Side-chain swaps in a nanobody against ribosomal protein uL29

A phenylalanine on a helix of uL29, a protein of the bacterial large ribosomal subunit, marks the target site, with a methionine and an aspartate on the preceding turns. All structures and changes in binding described here come from computation, not experiment.

Target sequence: MKAMKVEDIRKLAAEEIRTKIADARDEIMKLRFQQVTGQLTDPSRLKVLRRDIARMETILRETERAAMEGAK

Starting nanobody: QVQLVESGGGSVQAGGSLRLSCVASGDTFRIRLYGWFRQAPGKEREGVAALNTASGKTYYADSVKGRFTVSLDNAKNTVYLQMNSLKPEDTALYYCAALARIDASGSSDNFEWYWGQGTQVTVSA

Backbone model:
Amino acid sequence: MKAMKVEDIRKLAAEEIRTKIADARDEIMKLRFQQVTGQLTDPSRLKVLRRDIARMETILRETERAAMEGAK
Amino acid sequence: QVQLVESGGGSVQAGGSLRLSCVASGDTFRIRLYGWFRQAPGKEREGVAALNTASGKTYYADSVKGRFTVSLDNAKNTVYLQMNSLKPEDTALYYCAALARIDASGSSDNFEWYWGQGTQVTVSA
Repeated sequence: MKAMKVEDIRKLAAEEIRTKIADARDEIMKLRFQQVTGQLTDPSRLKVLRRDIARMETILRETERAAMEGAK
Repeated sequence: QVQLVESGGGSVQAGGSLRLSCVASGDTFRIRLYGWFRQAPGKEREGVAALNTASGKTYYADSVKGRFTVSLDNAKNTVYLQMNSLKPEDTALYYCAALARIDASGSSDNFEWYWGQGTQVTVSA
């Protein structure tokens, strides 16, 4: 299982990044539910998803900051 | 702090229906997932159904898909488990649970579980 690459995230529009963050957050909730009873088959996926969200949030903030600074 | 109180358990014959309720109180704005779990005597606790409060997405154990439905009334902070076509194998103590963010701002990915005390469901053949 592999983390998203920064270069792939940078190709996305801001709204696409927001959608992917939402999807990753949904998947985390499902995995946490499974984890309570030991039904989680791939516990490393939680770590990968959290790191993916962090990368996407950083790039999203950079994209939004650049747009605001360009408008001034 | 979050408190959860289940109700609606009872005895029913196979093929019957029950609806469980779970009223959440306290810092309910922190809740990101509601879950229903069950534990039969001599068995391990298992996840039954869950609902993501942000997306509305639901998840079900294979053994209950098509028979059980989880839903949320946000205005009442009440989550429901509608159980149809009940089988003796569904007999268990049913728990409501909530996964809540620790940080009230919603910026943290740290979560903690809160649990109800359980409500008994007994399905006779």

Numbering runs sequentially along each chain and follows no antibody scheme. At the start, binder Leu33, Phe37, Ala50 and Trp113 surround target Phe33. CDR3 covers target Met29 and Arg32, while polar residues of CDR2 gather around target Asp26. Each round alters the template, the best design so far, and is judged against it.

1. Swapping lysine 57 to asparagine in CDR2 leaves predicted binding about the same. A salt bridge to target Asp26 becomes a hydrogen bond, which suggests that a neutral donor can stand in for the charge here. The template keeps its lysine.

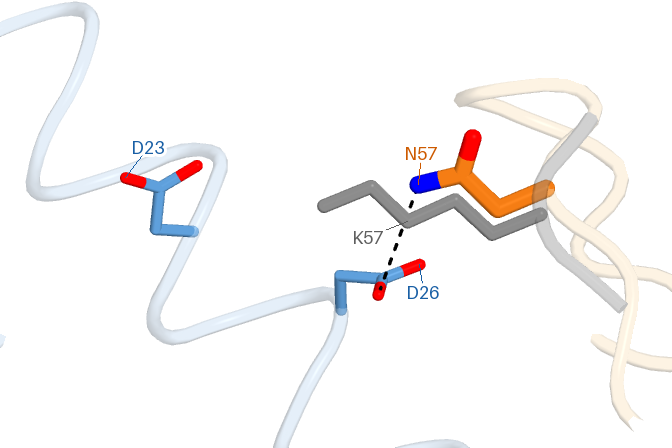
Lysine 57 to asparagine beside target Asp23 and Asp26, with the old side chain gray, the new one orange and target residues blue. In every panel, a dashed line is a polar contact in that particular model; the text follows the consensus of the predictions, so the two can differ.

2. Together, tyrosine 59 to aspartate in CDR2 and aspartate 109 to asparagine in CDR3 are predicted to weaken binding. Position 59 loses its hydrogen bond to the backbone of target Asp26 and most of its contact with Lys30. Binder Asn109 gains a backbone hydrogen bond to target Arg32 and rests against target Arg50, apparently too little compensation. Neither swap is kept.

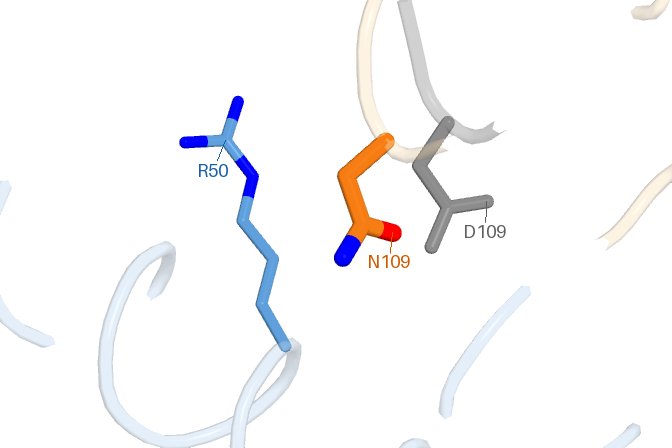
Aspartate 109 to asparagine, with target Arg50.

3. With alanine 50 to phenylalanine in CDR2 and tryptophan 113 to valine in CDR3, the design ranks far worse and is dropped. Both original residues touch target Phe33, and the tryptophan also meets Val36. The variant cannot be placed reliably on the target, so crowding at position 50 and lost surface at 113 are only possible causes.

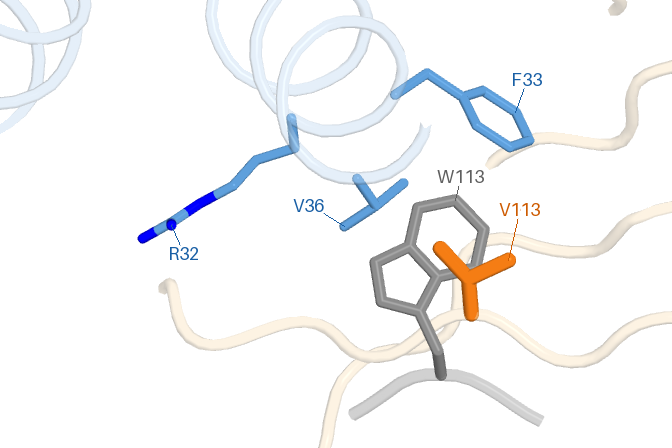
Tryptophan 113 to valine, with target Arg32, Phe33 and Val36.

4. Glycine 106 to proline and serine 108 to tyrosine, both in CDR3, are predicted to stabilize the complex. Neither old residue holds a lasting contact. The tyrosine now lies against target Arg25, Ile28 and Ile53, while the proline grazes Ile53, Ala54 and Glu57. Added buried surface and perhaps a stiffer loop seem to outweigh the loss of binder Tyr59's hydrogen bond and of binder Phe111's contact with target Arg32. Both swaps enter the template.

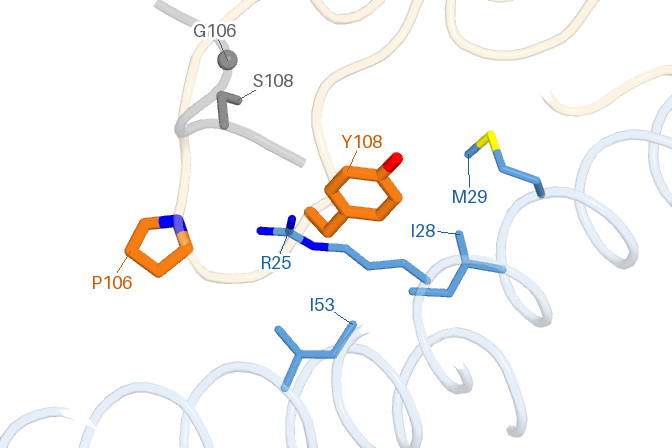
Serine 108 to tyrosine and glycine 106 to proline, with the old binder laid onto the new pose near target Arg25, Ile28, Met29 and Ile53.

5. Changing lysine 57 to proline in CDR2 and leucine 99 to methionine in CDR3 is predicted to diminish binding sharply. Methionine retains leucine's contacts with target Met29 and Arg32, but proline gives up the salt bridge to Asp26, and binder Tyr108 leaves target Ile28. Since asparagine is tolerated at 57, backbone strain or the missing donor is a likelier cause than lost charge. The template stands.

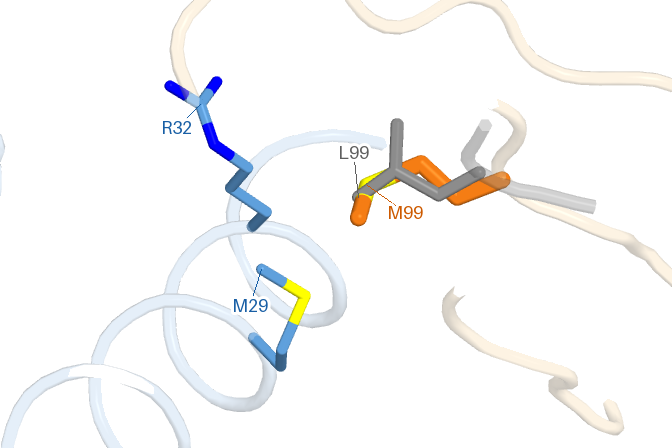
Leucine 99 to methionine, with target Met29 and Arg32.

6. Swapping asparagine 52 to isoleucine in CDR2 is predicted to strengthen binding. A hydrogen bond to target Asp26 gives way to close contact with Asp26 and Met29. Binder Tyr108 also reaches that methionine, while binder Lys57 fits less closely against the aspartate. Nonpolar contact appears to be worth more here than the hydrogen bond, and the isoleucine is carried forward.

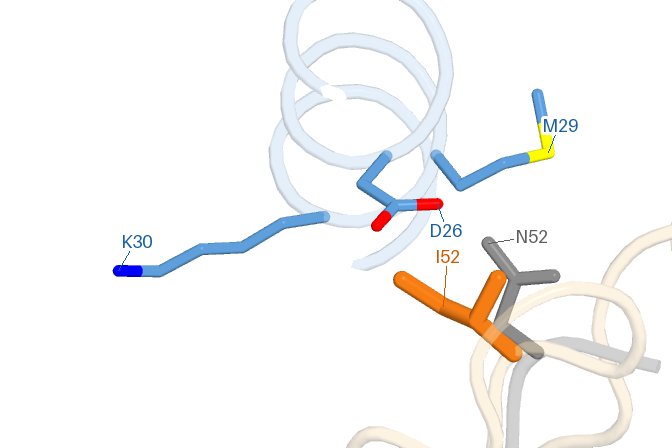
Asparagine 52 to isoleucine, with target Asp26, Met29 and Lys30.

7. The CDR2 pair serine 55 to arginine and tyrosine 59 to valine is predicted to boost binding. Where serine offers a hydrogen bond to target Asp26, the longer arginine forms salt bridges with Asp23 and Asp26, leans on Ala22 and hydrogen-bonds to its backbone. Valine keeps contact with target Lys30 and adds Phe33. Charge complementarity is a plausible contributor, though the swaps are not separated. Both join the template.

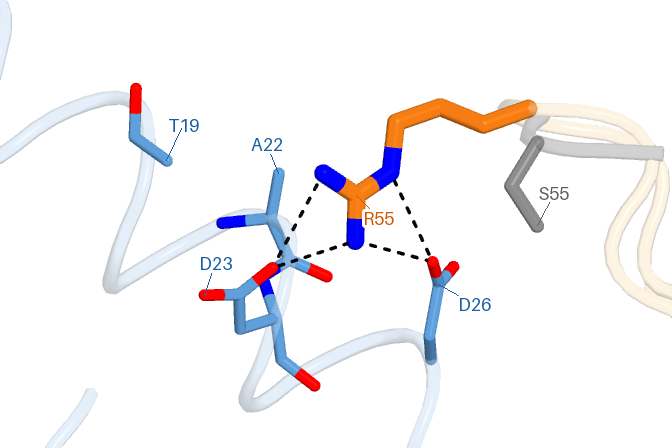
Serine 55 to arginine, with target Thr19, Ala22, Asp23 and Asp26.

8. A variant carrying arginine 55 to serine and tyrosine 108 to proline is predicted to bind worse. Serine trades the salt bridges for a hydrogen bond to target Asp26, and proline abandons target Arg25 and Ile28. Binder Arg101 no longer sits near the like-charged target Arg25, but any relief seems insufficient. The variant is set aside.

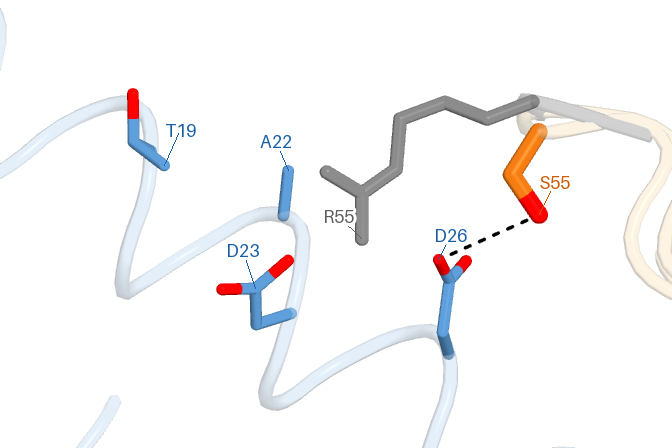
Arginine 55 to serine, with target Thr19, Ala22, Asp23 and Asp26.

9. Arginine 55 to histidine with tyrosine 108 to valine is predicted to destabilize the complex greatly. Histidine, shorter and mostly neutral, only hydrogen-bonds to target Asp26, and valine finds no stable partner. Both loops thus lose contacts, which a new salt bridge from binder Lys57 to target Asp23 apparently cannot replace. The template is unchanged.

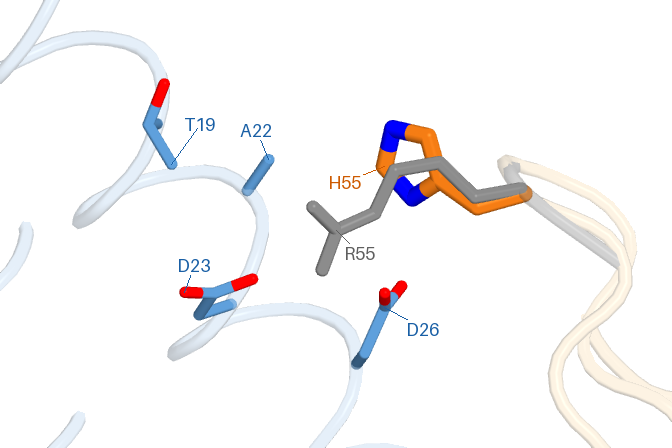
Arginine 55 to histidine, with target Thr19, Ala22, Asp23 and Asp26.

10. Returning isoleucine 52 to asparagine and tyrosine 108 to serine gives a design that ranks far worse. Asparagine recovers its hydrogen bond to target Asp26 and still touches Met29, but serine leaves Arg25 and Ile28 uncovered. Although binder Asp109 gains a salt bridge to target Arg50, the bulkier, less polar residues seem to matter more, and they stay.

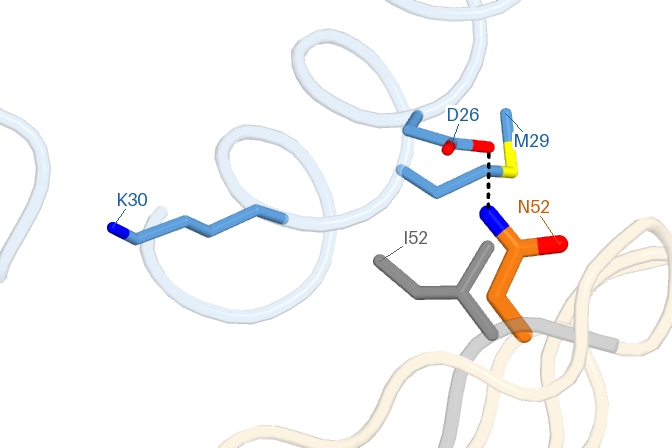
Isoleucine 52 to asparagine, with target Asp26, Met29 and Lys30.

11. Combining arginine 55 to serine with phenylalanine 111 to tyrosine in CDR3 is predicted to weaken binding. The new ring keeps target Met29 and adds Arg32, but the salt bridges from position 55 disappear and binder Tyr108 slips off target Ile28. These losses probably dominate, and both swaps are discarded.

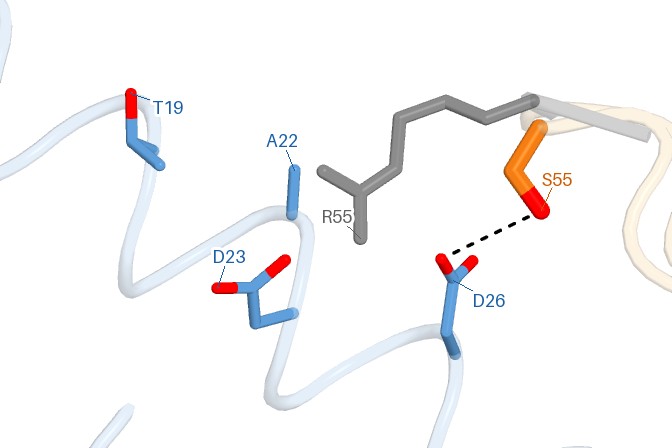
Arginine 55 to serine, near target Thr19, Ala22, Asp23 and Asp26.

12. With alanine 50 to leucine and aspartate 109 to glutamate, the design ranks about level with the template, which is retained. Each residue keeps its target partner, Phe33 and Arg50 respectively. Binder Val59 loses target Phe33, and binder Lys57 approaches the like-charged target Lys30, so small gains and losses may cancel.

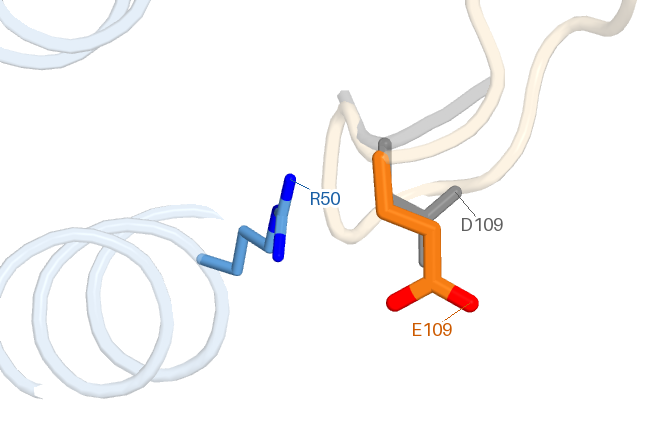
Aspartate 109 to glutamate, with target Arg50.

13. Arginine 55 to serine, paired with leucine 99 to phenylalanine, is predicted to diminish binding. The ring meets the same target residues as leucine, Met29 and Arg32. Serine again forfeits target Ala22 and Asp23, and binder Tyr108 loses target Ile28, which together likely outweigh a salt bridge gained between binder Asp109 and target Arg50. Neither swap is adopted.

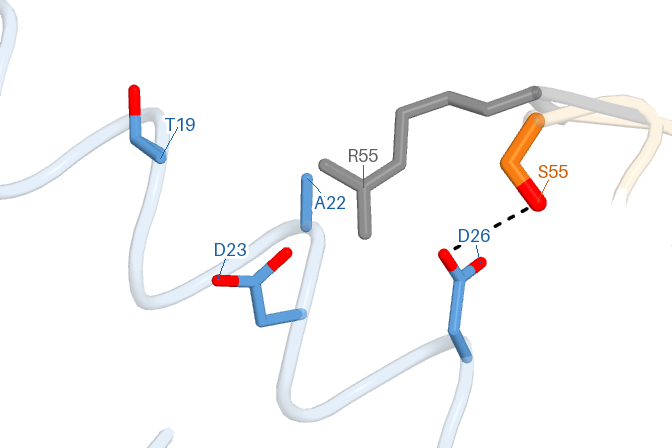
Arginine 55 to serine, beside target Thr19, Ala22, Asp23 and Asp26.

14. Swapping isoleucine 52 to leucine makes little difference to predicted binding. Both isomers sit against target Asp26 and Met29, suggesting that nonpolar bulk counts for more than the position of the branch. Isoleucine remains in the template.

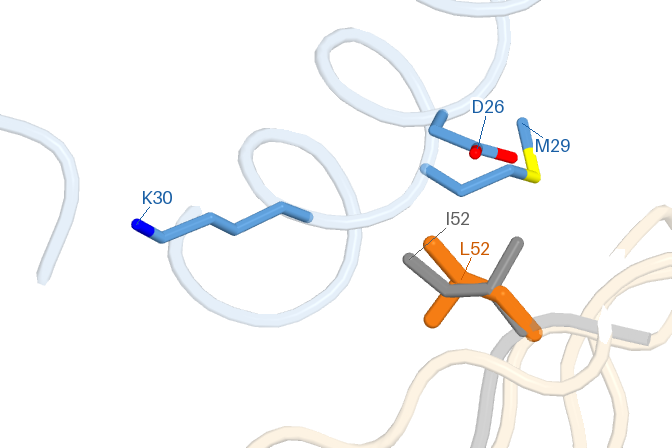
Isoleucine 52 to leucine, with target Asp26, Met29 and Lys30.

15. With arginine 55 to tyrosine alone, the nanobody is predicted to bind far worse. Its placement becomes uncertain, so no new contacts can explain the result. A rigid, neutral ring presumably cannot replace a flexible cation that spans target Asp23 and Asp26, and the arginine is kept.

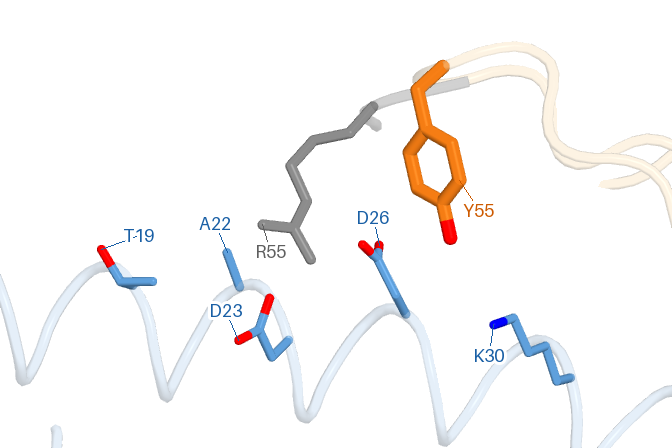
Arginine 55 to tyrosine, with target Thr19, Ala22, Asp23, Asp26 and Lys30.

16. Valine 59 to proline and leucine 99 to valine are jointly predicted to destabilize the complex. Proline holds target Lys30 but loses Phe33, as binder Trp113 also loses that ring. The shorter residue at 99 only brushes target Met29 and misses Arg32. Binder Ile52 and Phe111 pick up target Lys30 and Arg32 respectively, yet thinner cover of the hydrophobic center probably prevails. The pair is rejected.

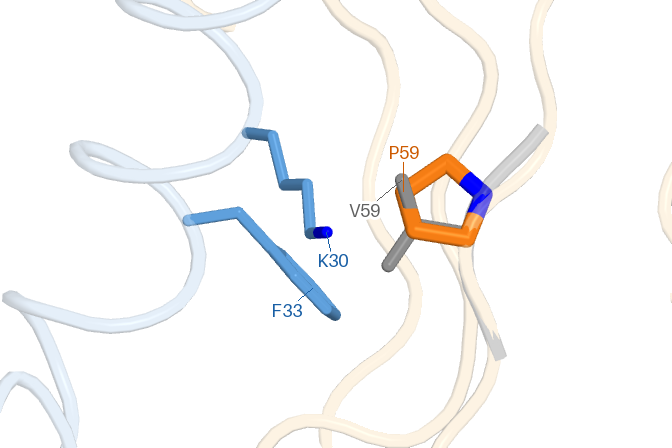
Valine 59 to proline, with target Lys30 and Phe33.

17. Changing valine 59 to phenylalanine and phenylalanine 111 to tyrosine leaves the ranking essentially unchanged. Position 59 still meets target Lys30 and Phe33, and position 111 adds target Arg32 to Met29. Binder Tyr108 loses target Arg25 and Ile28, perhaps offset by the larger side chains and by binder Arg101 parting from Arg25. The template stays as it is.

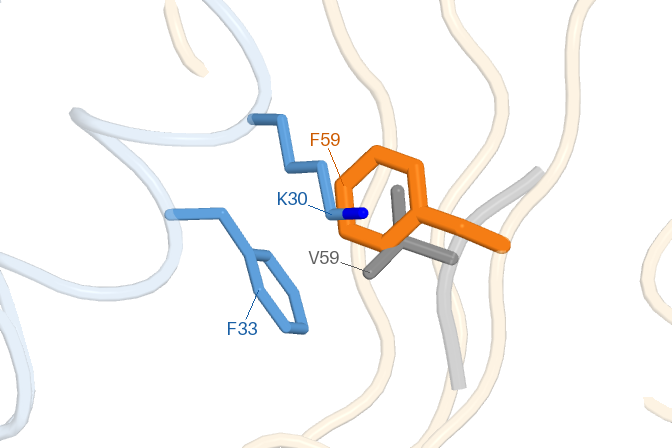
Valine 59 to phenylalanine, with target Lys30 and Phe33.

The best design is the template from round 7, which ranks far better than the start and has a confidently predicted interface. It differs from the starting nanobody by Ile52, Arg55, Val59, Pro106 and Tyr108.

Final nanobody: QVQLVESGGGSVQAGGSLRLSCVASGDTFRIRLYGWFRQAPGKEREGVAALITARGKTVYADSVKGRFTVSLDNAKNTVYLQMNSLKPEDTALYYCAALARIDASPSYDNFEWYWGQGTQVTVSA

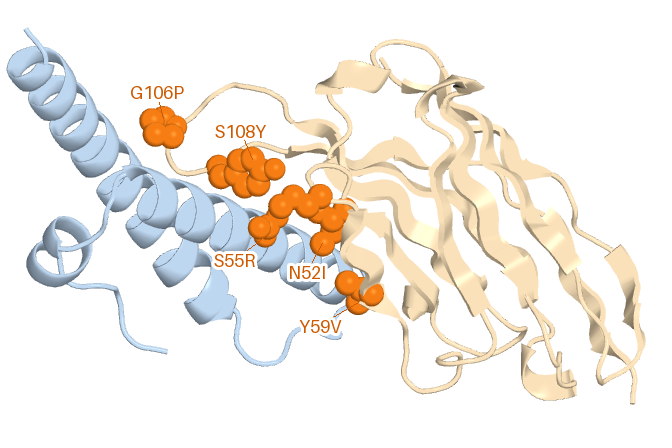
The whole final complex, with the target pale blue, the binder pale orange and side chains that differ from the start as orange spheres.

The predictions favor a binder that covers target Met29, Phe33 and Val36 with hydrophobic side chains, here Leu33, Phe37, Ala50, Leu99, Phe111, Trp113 and Trp115. In CDR2 they favor isoleucine or leucine at 52, arginine at 55 to reach target Asp23 and Asp26, a hydrogen-bond donor at 57, and valine or an aromatic ring at 59. In CDR3 they favor tyrosine at 108 against target Arg25 and Ile28, accompanied by proline at 106, although neither is tested alone and round 17 suggests that the tyrosine's contacts can be traded for others.

The predictions argue against replacing binder Arg55 with serine, histidine or tyrosine. On the less direct evidence of paired swaps, they also disfavor smaller side chains at 99, 108 or 113, phenylalanine at 50, proline at 57 or 59, and aspartate at 59.